# Binder substitutions at a charged surface of a Venturia ABM domain

A protein surface rich in lysine, arginine and glutamate poses a chemical problem. Its side chains are flexible and well hydrated, so a binder must repay the cost of displacing water with well-placed polar partners and close nonpolar contact. Here such a surface spans helices and a strand of an ABM domain-containing protein from Venturia, and the binder is a 79-residue helical miniprotein.

Target sequence: MSTQSTIHITFELPPKSLPKFYNALKTLQQHVIAEPECVYFNCFELPKQPGKVRIVKIWNQDKKWRKEAQARKSYYEPFMRVVNALETKPKKVEALQPIEGFYFGR

Starting binder: NPAAEEAQDEEMADEIEAVAYRLAANPGAGPDYTLFVPQVLARQLKSLKVDKVKERTIRMVKRVLSPEDFRGFLALYRQ

Computed backbone of the complex, before any changes:
Amino acid sequence: MSTQSTIHITFELPPKSLPKFYNALKTLQQHVIAEPECVYFNCFELPKQPGKVRIVKIWNQDKKWRKEAQARKSYYEPFMRVVNALETKPKKVEALQPIEGFYFGR
Amino acid sequence: NPAAEEAQDEEMADEIEAVAYRLAANPGAGPDYTLFVPQVLARQLKSLKVDKVKERTIRMVKRVLSPEDFRGFLALYRQ
């Protein structure tokens, strides 16, 4: 249970800015999925809410590890710079506690 | 609700801490980096809703950043 951490991050961006945001996100994704601790990475739009985009990350490490690892990973900086220039509202970060026994992925 | 706001603020505070450490570790990263990162910190700090989390986060940023970077951050935060 405590050996996994799930993060949802919801961004609000002008719809015209989405191609630039997705280009930056693709670069970030390559760094994140290269980490052996990354279990899941995906990106979603929220239907009928133009400009709202959510990313979901799951790490096979707990929150303490994630906080410490995040402080060392400079590859977030180019993405953060793009988001700061484009977002219309501050991103919303939600940590989720996985319920043991439900995870399934192919 | 107040508990959900505190939990969200704690997650954002963890991100602010990570950004502050990266800024402190990269003092020669160039003008675009040094200008944008304090602006990001200031925006993120402004988004915090729970005063005790905000105050603790400001104290942490003060401990992590150089005096010059902290003054720049505070100036942006107070705008």

All structures and binding outcomes below are computational predictions, not measurements. Each candidate is built from, and compared with, the template, meaning the best design so far. Substitutions always refer to the binder. The first template is the starting binder, which has no reliably modelled position on the target.

## The two N-terminal helices

The first candidate combines D14T in helix 1 with Q44I in helix 2, and ranks lower. It gives up a negative charge and a polar amide, but neither it nor the template docks convincingly, so contacts cannot explain the difference.

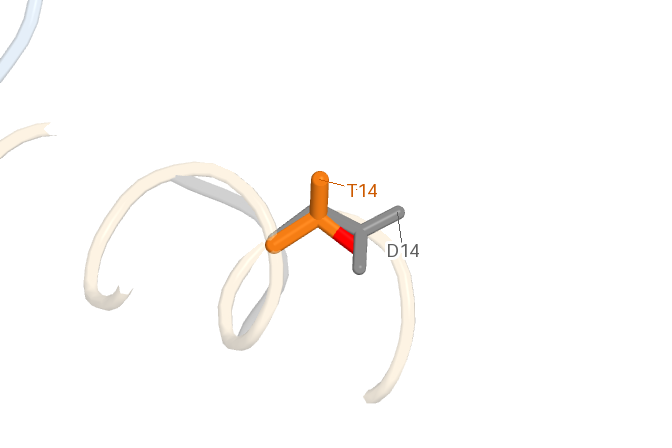
D14T, with the old binder overlaid on the new pose and no target residue in range; close-ups show old side chains in gray, new ones in orange and target residues in blue. Here and below, any dashes link polar atoms that lie close in one sampled model; the text goes by what most predictions agree on, which may be fewer bonds.

Q8K with E17L is predicted to diminish binding. Both make helix 1 more positive, which may suit a lysine-rich site poorly, although the pose remains undefined.

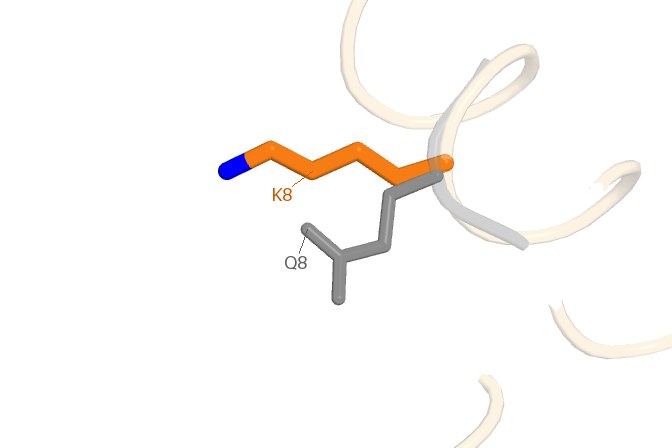
Q8K, with the old binder overlaid on the new pose and no target residue near enough to draw.

With Q8E and D32E, predicted binding is improved, and this candidate becomes the template. A defined pose emerges. Glu8 forms a salt bridge with target Lys92, despite the like charge of target Glu94 nearby. On helix 2, Glu32 lies against target Glu77 and pairs with target Arg81. The new charge and the longer acidic side chain may both contribute.

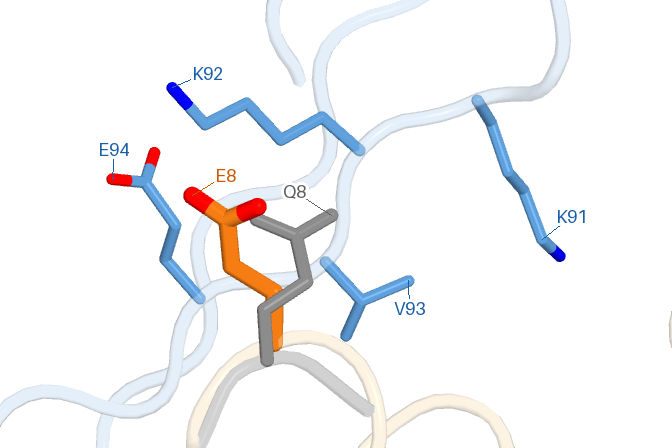
Q8E beside target Lys91, Lys92, Val93 and Glu94.

## The helical face and its borders

R22Y with V37N ranks far lower, and the pose becomes uncertain. In the template, binder Arg22 forms a salt bridge with target Glu77, hydrogen-bonds to the backbone of target Gln70 and touches target Ala71. Binder Val37 also rests against that glutamate. Tyrosine cannot supply the charge pairing, while asparagine makes position 37 polar.

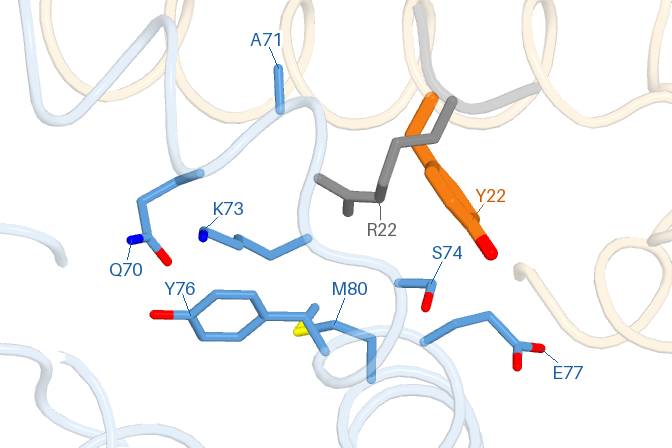
R22Y with target Gln70, Ala71, Glu77 and neighboring residues.

E15Y, V19L and F36A together are predicted to diminish binding sharply. Binder Glu15 had paired with target Lys91, Val19 had touched target Met80, and Phe36 had lain against target Arg81. Losing a charge, enlarging a packed side chain or removing an aromatic ring could each explain why no dependable pose remains.

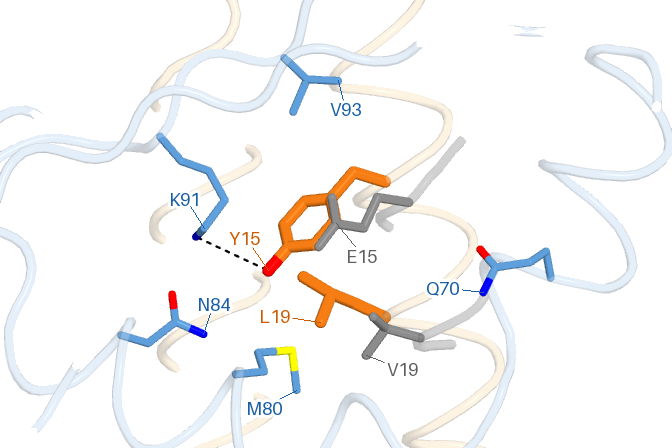
E15Y and V19L among target Gln70, Met80, Asn84, Lys91 and Val93.

For E17D with R22H, predicted binding is greatly reduced and docking is again unresolved. Aspartate may fall short of target Lys67, the salt-bridge partner of binder Glu17. Histidine, shorter than arginine and mostly neutral, is probably a poor partner for target Glu77.

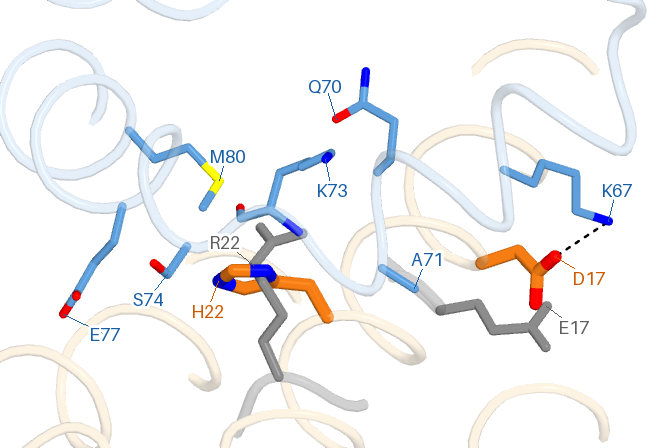
R22H and E17D near target Lys67, Gln70, Ala71 and Glu77.

R22Q with R43E ranks much lower, with no reliable placement. Binder Arg43 had hydrogen-bonded to target Asn84 and engaged target Glu87 through both a backbone hydrogen bond and a salt bridge. Glutamate there would face a like charge, while Gln22 cannot form an ion pair with target Glu77.

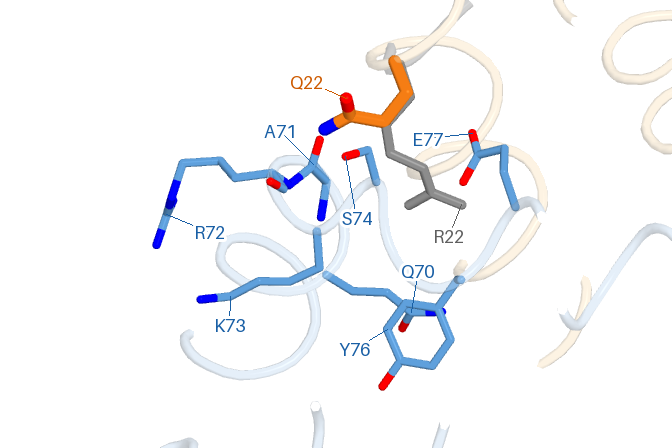
R22Q, overlaid on the earlier pose, near target Gln70, Ala71, Arg72 and Glu77.

## The target strand and adjoining surface

E11D with R43K is predicted to boost binding and is carried forward. Binder Glu11 had formed salt bridges with target Lys63 and Arg66. The shorter Asp11 gives these up, lies along target Val93, Glu94 and Ala95, and hydrogen-bonds to the backbone of that alanine. Lys43 keeps the bond to target Asn84 and the salt bridge to target Glu87, though not the backbone bond. Binder Glu32 loses its salt bridge. A bond to a fixed strand backbone may be worth more than pairing with mobile side chains, but neither substitution is tested alone.

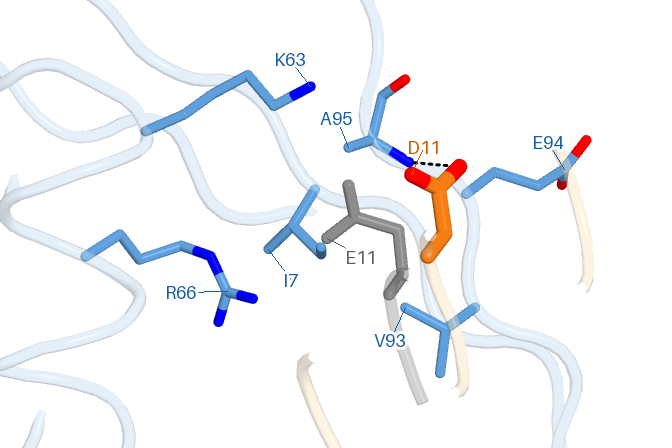
E11D with target Lys63, Arg66, Val93, Glu94 and Ala95.

Predicted binding is reduced by E8Q with F36D. Neutral Gln8 only grazes target Lys92 and Val93, and the salt bridge is gone. Asp36 makes no lasting contact where phenylalanine had covered target Arg81 and Asn84. New contact between binder Glu15 and target Lys91 apparently does not compensate.

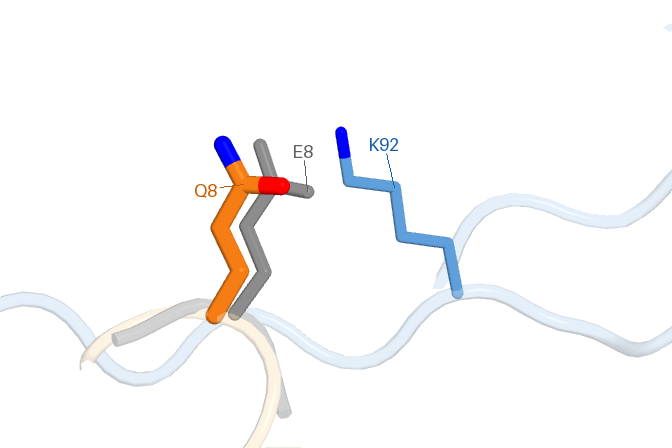
E8Q beside target Lys92.

The candidate bearing D14E and V40P ranks far lower and has no settled pose. Binder Asp14 had paired with target Lys67, and Val40 had nestled against target Met80 and Asn84. Glutamate preserves the charge, so the likelier cause is proline, which interrupts the backbone hydrogen bonding of a helix.

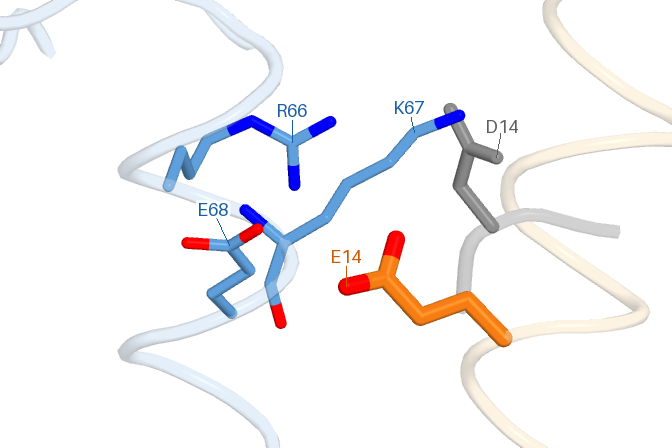
D14E near target Arg66, Lys67 and Glu68.

Q44Y with V64I ranks higher and becomes the template. Binder Gln44 had scarcely reached target Lys91, whereas Tyr44 lies against target Pro90 and Lys91 and hydrogen-bonds to target Glu87. A ring with a polar tip seems well suited to this mixed surface. Position 64, in helix 3, has no persistent target contact before or after. Elsewhere, binder Glu32 regains its salt bridge, and binder Glu15 gains contact with target Lys91 while losing a bridge to target Arg66.

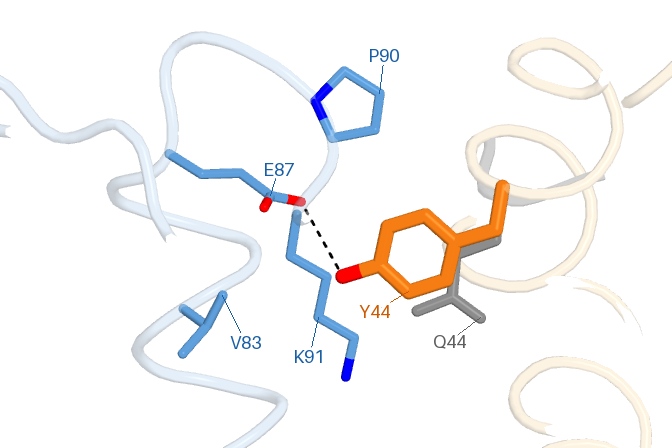
Q44Y beside target Val83, Glu87, Pro90 and Lys91.

## Around target Met80

E15L, E32R and V40Y are together predicted to diminish binding severely, leaving the pose undefined. Leu15 cannot keep the salt bridge to target Lys91, and Arg32 would confront target Arg81 with a like charge. Tyrosine may also crowd the space that binder Val40 filled beside target Met80 and Asn84.

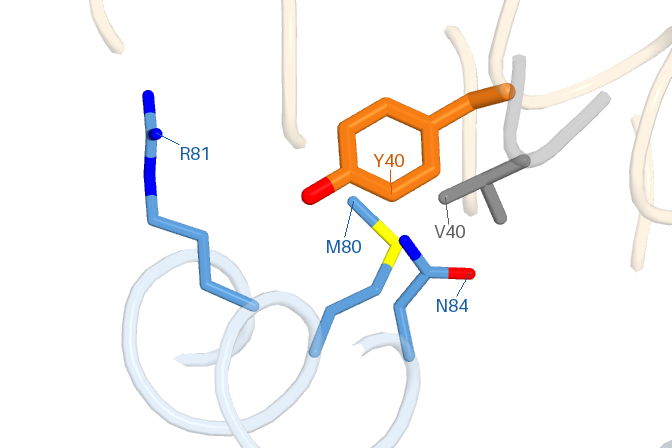
V40Y, overlaid on the earlier pose, with target Met80, Arg81 and Asn84.

E17S with V19Y ranks lower. Binder Tyr19 retains contact with target Met80 and adds a hydrogen bond to target Lys91, and binder Met12 now touches target Val93. Ser17, however, loses the glutamate's salt bridges to target Lys67 and Arg72. That loss may outweigh the gains, or the larger ring may carry its own cost.

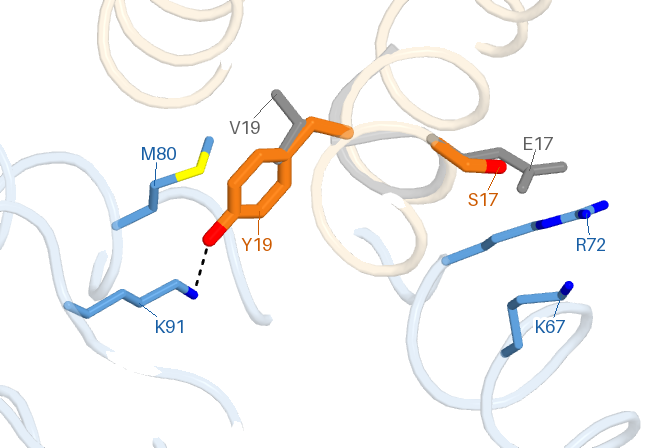
V19Y and E17S with target Lys67, Arg72, Met80 and Lys91.

## The binder scaffold and contact face

Predicted binding is improved by A13M, T34S and P38V, which are all retained. None of these positions holds a steady target contact before or after. Binder Lys43 gains contact with target Pro90, while Tyr44 loses its hydrogen bond. Removing a proline may regularize helix 2, but the contacts do not explain the gain.

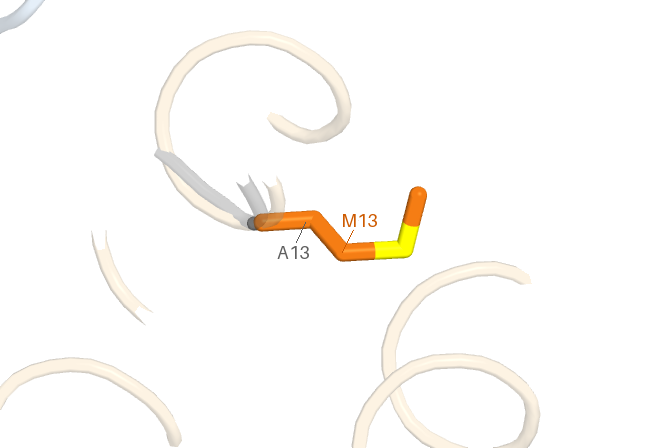
A13M, with no target residue near enough to draw.

A29G in a loop, L45V in helix 2 and R78H in helix 4 are together predicted to boost binding, giving a new template. Their effect appears indirect, since neither old nor new side chains engage the target. Binder Gln39 gains a hydrogen bond to target Asn84, and Tyr44 recovers its bond to target Glu87. Binder Met12 shifts from target Lys91 to Val93, and Lys43 leaves target Pro90.

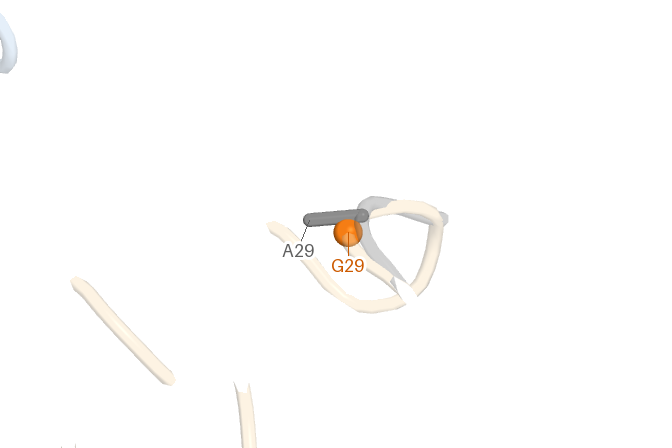
A29G, with no target residue within drawing range.

With E17K and F36L, predicted binding is greatly reduced. Binder Glu17 had only marginal contact with target Lys67 and Arg72, but lysine brings a like charge toward them and ends up just brushing target Val93. Leu36 loses the phenyl ring's contacts with target Met80, Arg81 and Asn84. The pose shifts, and binder Ala18, Val19 and Tyr21 part from target Ala71, Met80 and Arg72, respectively.

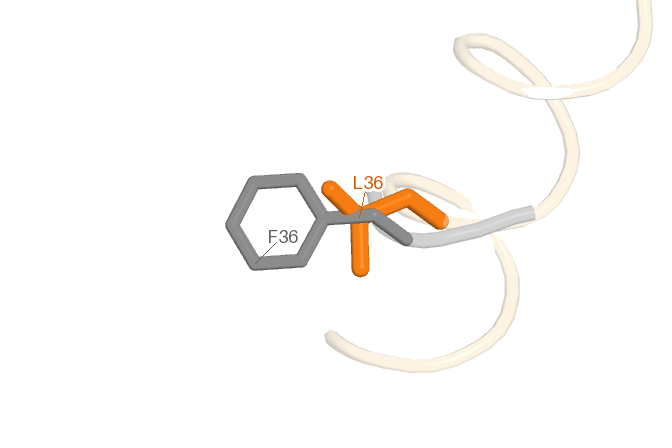
F36L, with the old binder overlaid on the new pose and no target residue in range.

## What the target favors

The best design is the template produced by A29G, L45V and R78H. It also carries Q8E, E11D, A13M, D32E, T34S, P38V, R43K, Q44Y and V64I, ranks far above the start, and has a confidently predicted interface.

Final binder: NPAAEEAEDEDMMDEIEAVAYRLAANPGGGPEYSLFVVQVLAKYVKSLKVDKVKERTIRMVKRILSPEDFRGFLALYHQ

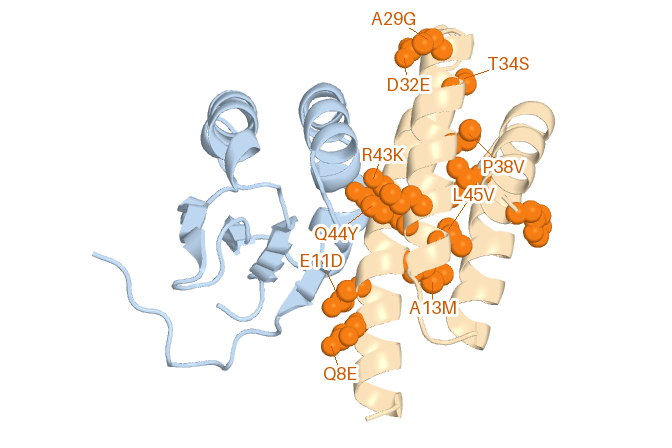
The final complex, with the target in pale blue, the binder in pale orange and side chains that differ from the start as orange spheres.

Because substitutions always come in groups, preferences at single positions are inferences. On binder helix 1, the predictions favor an acidic face: Glu8 for target Lys92, Asp11 for the backbone of target Ala95, Asp14 for target Lys63 and Lys67, and Glu15 for target Lys91. Glu17 also seems worth keeping, despite its weak final contact. Farther along, they favor compact Val19 against target Met80 and a long, positive Arg22 for target Glu77.

On helix 2, they favor an acid at 32 for target Arg81, phenylalanine at 36 across target Met80, Arg81 and Asn84, and a small hydrophobic residue at 40. A positive residue at 43 pairs with target Glu87, and tyrosine at 44 covers target Pro90 and Lys91. Binder Tyr33 and Gln39 add hydrogen bonds to target Glu77 and Asn84, respectively.

The predictions disfavor neutralizing or reversing the paired charges, replacing Arg22 or Phe36, enlarging Val19 or Val40, and placing proline within helix 2.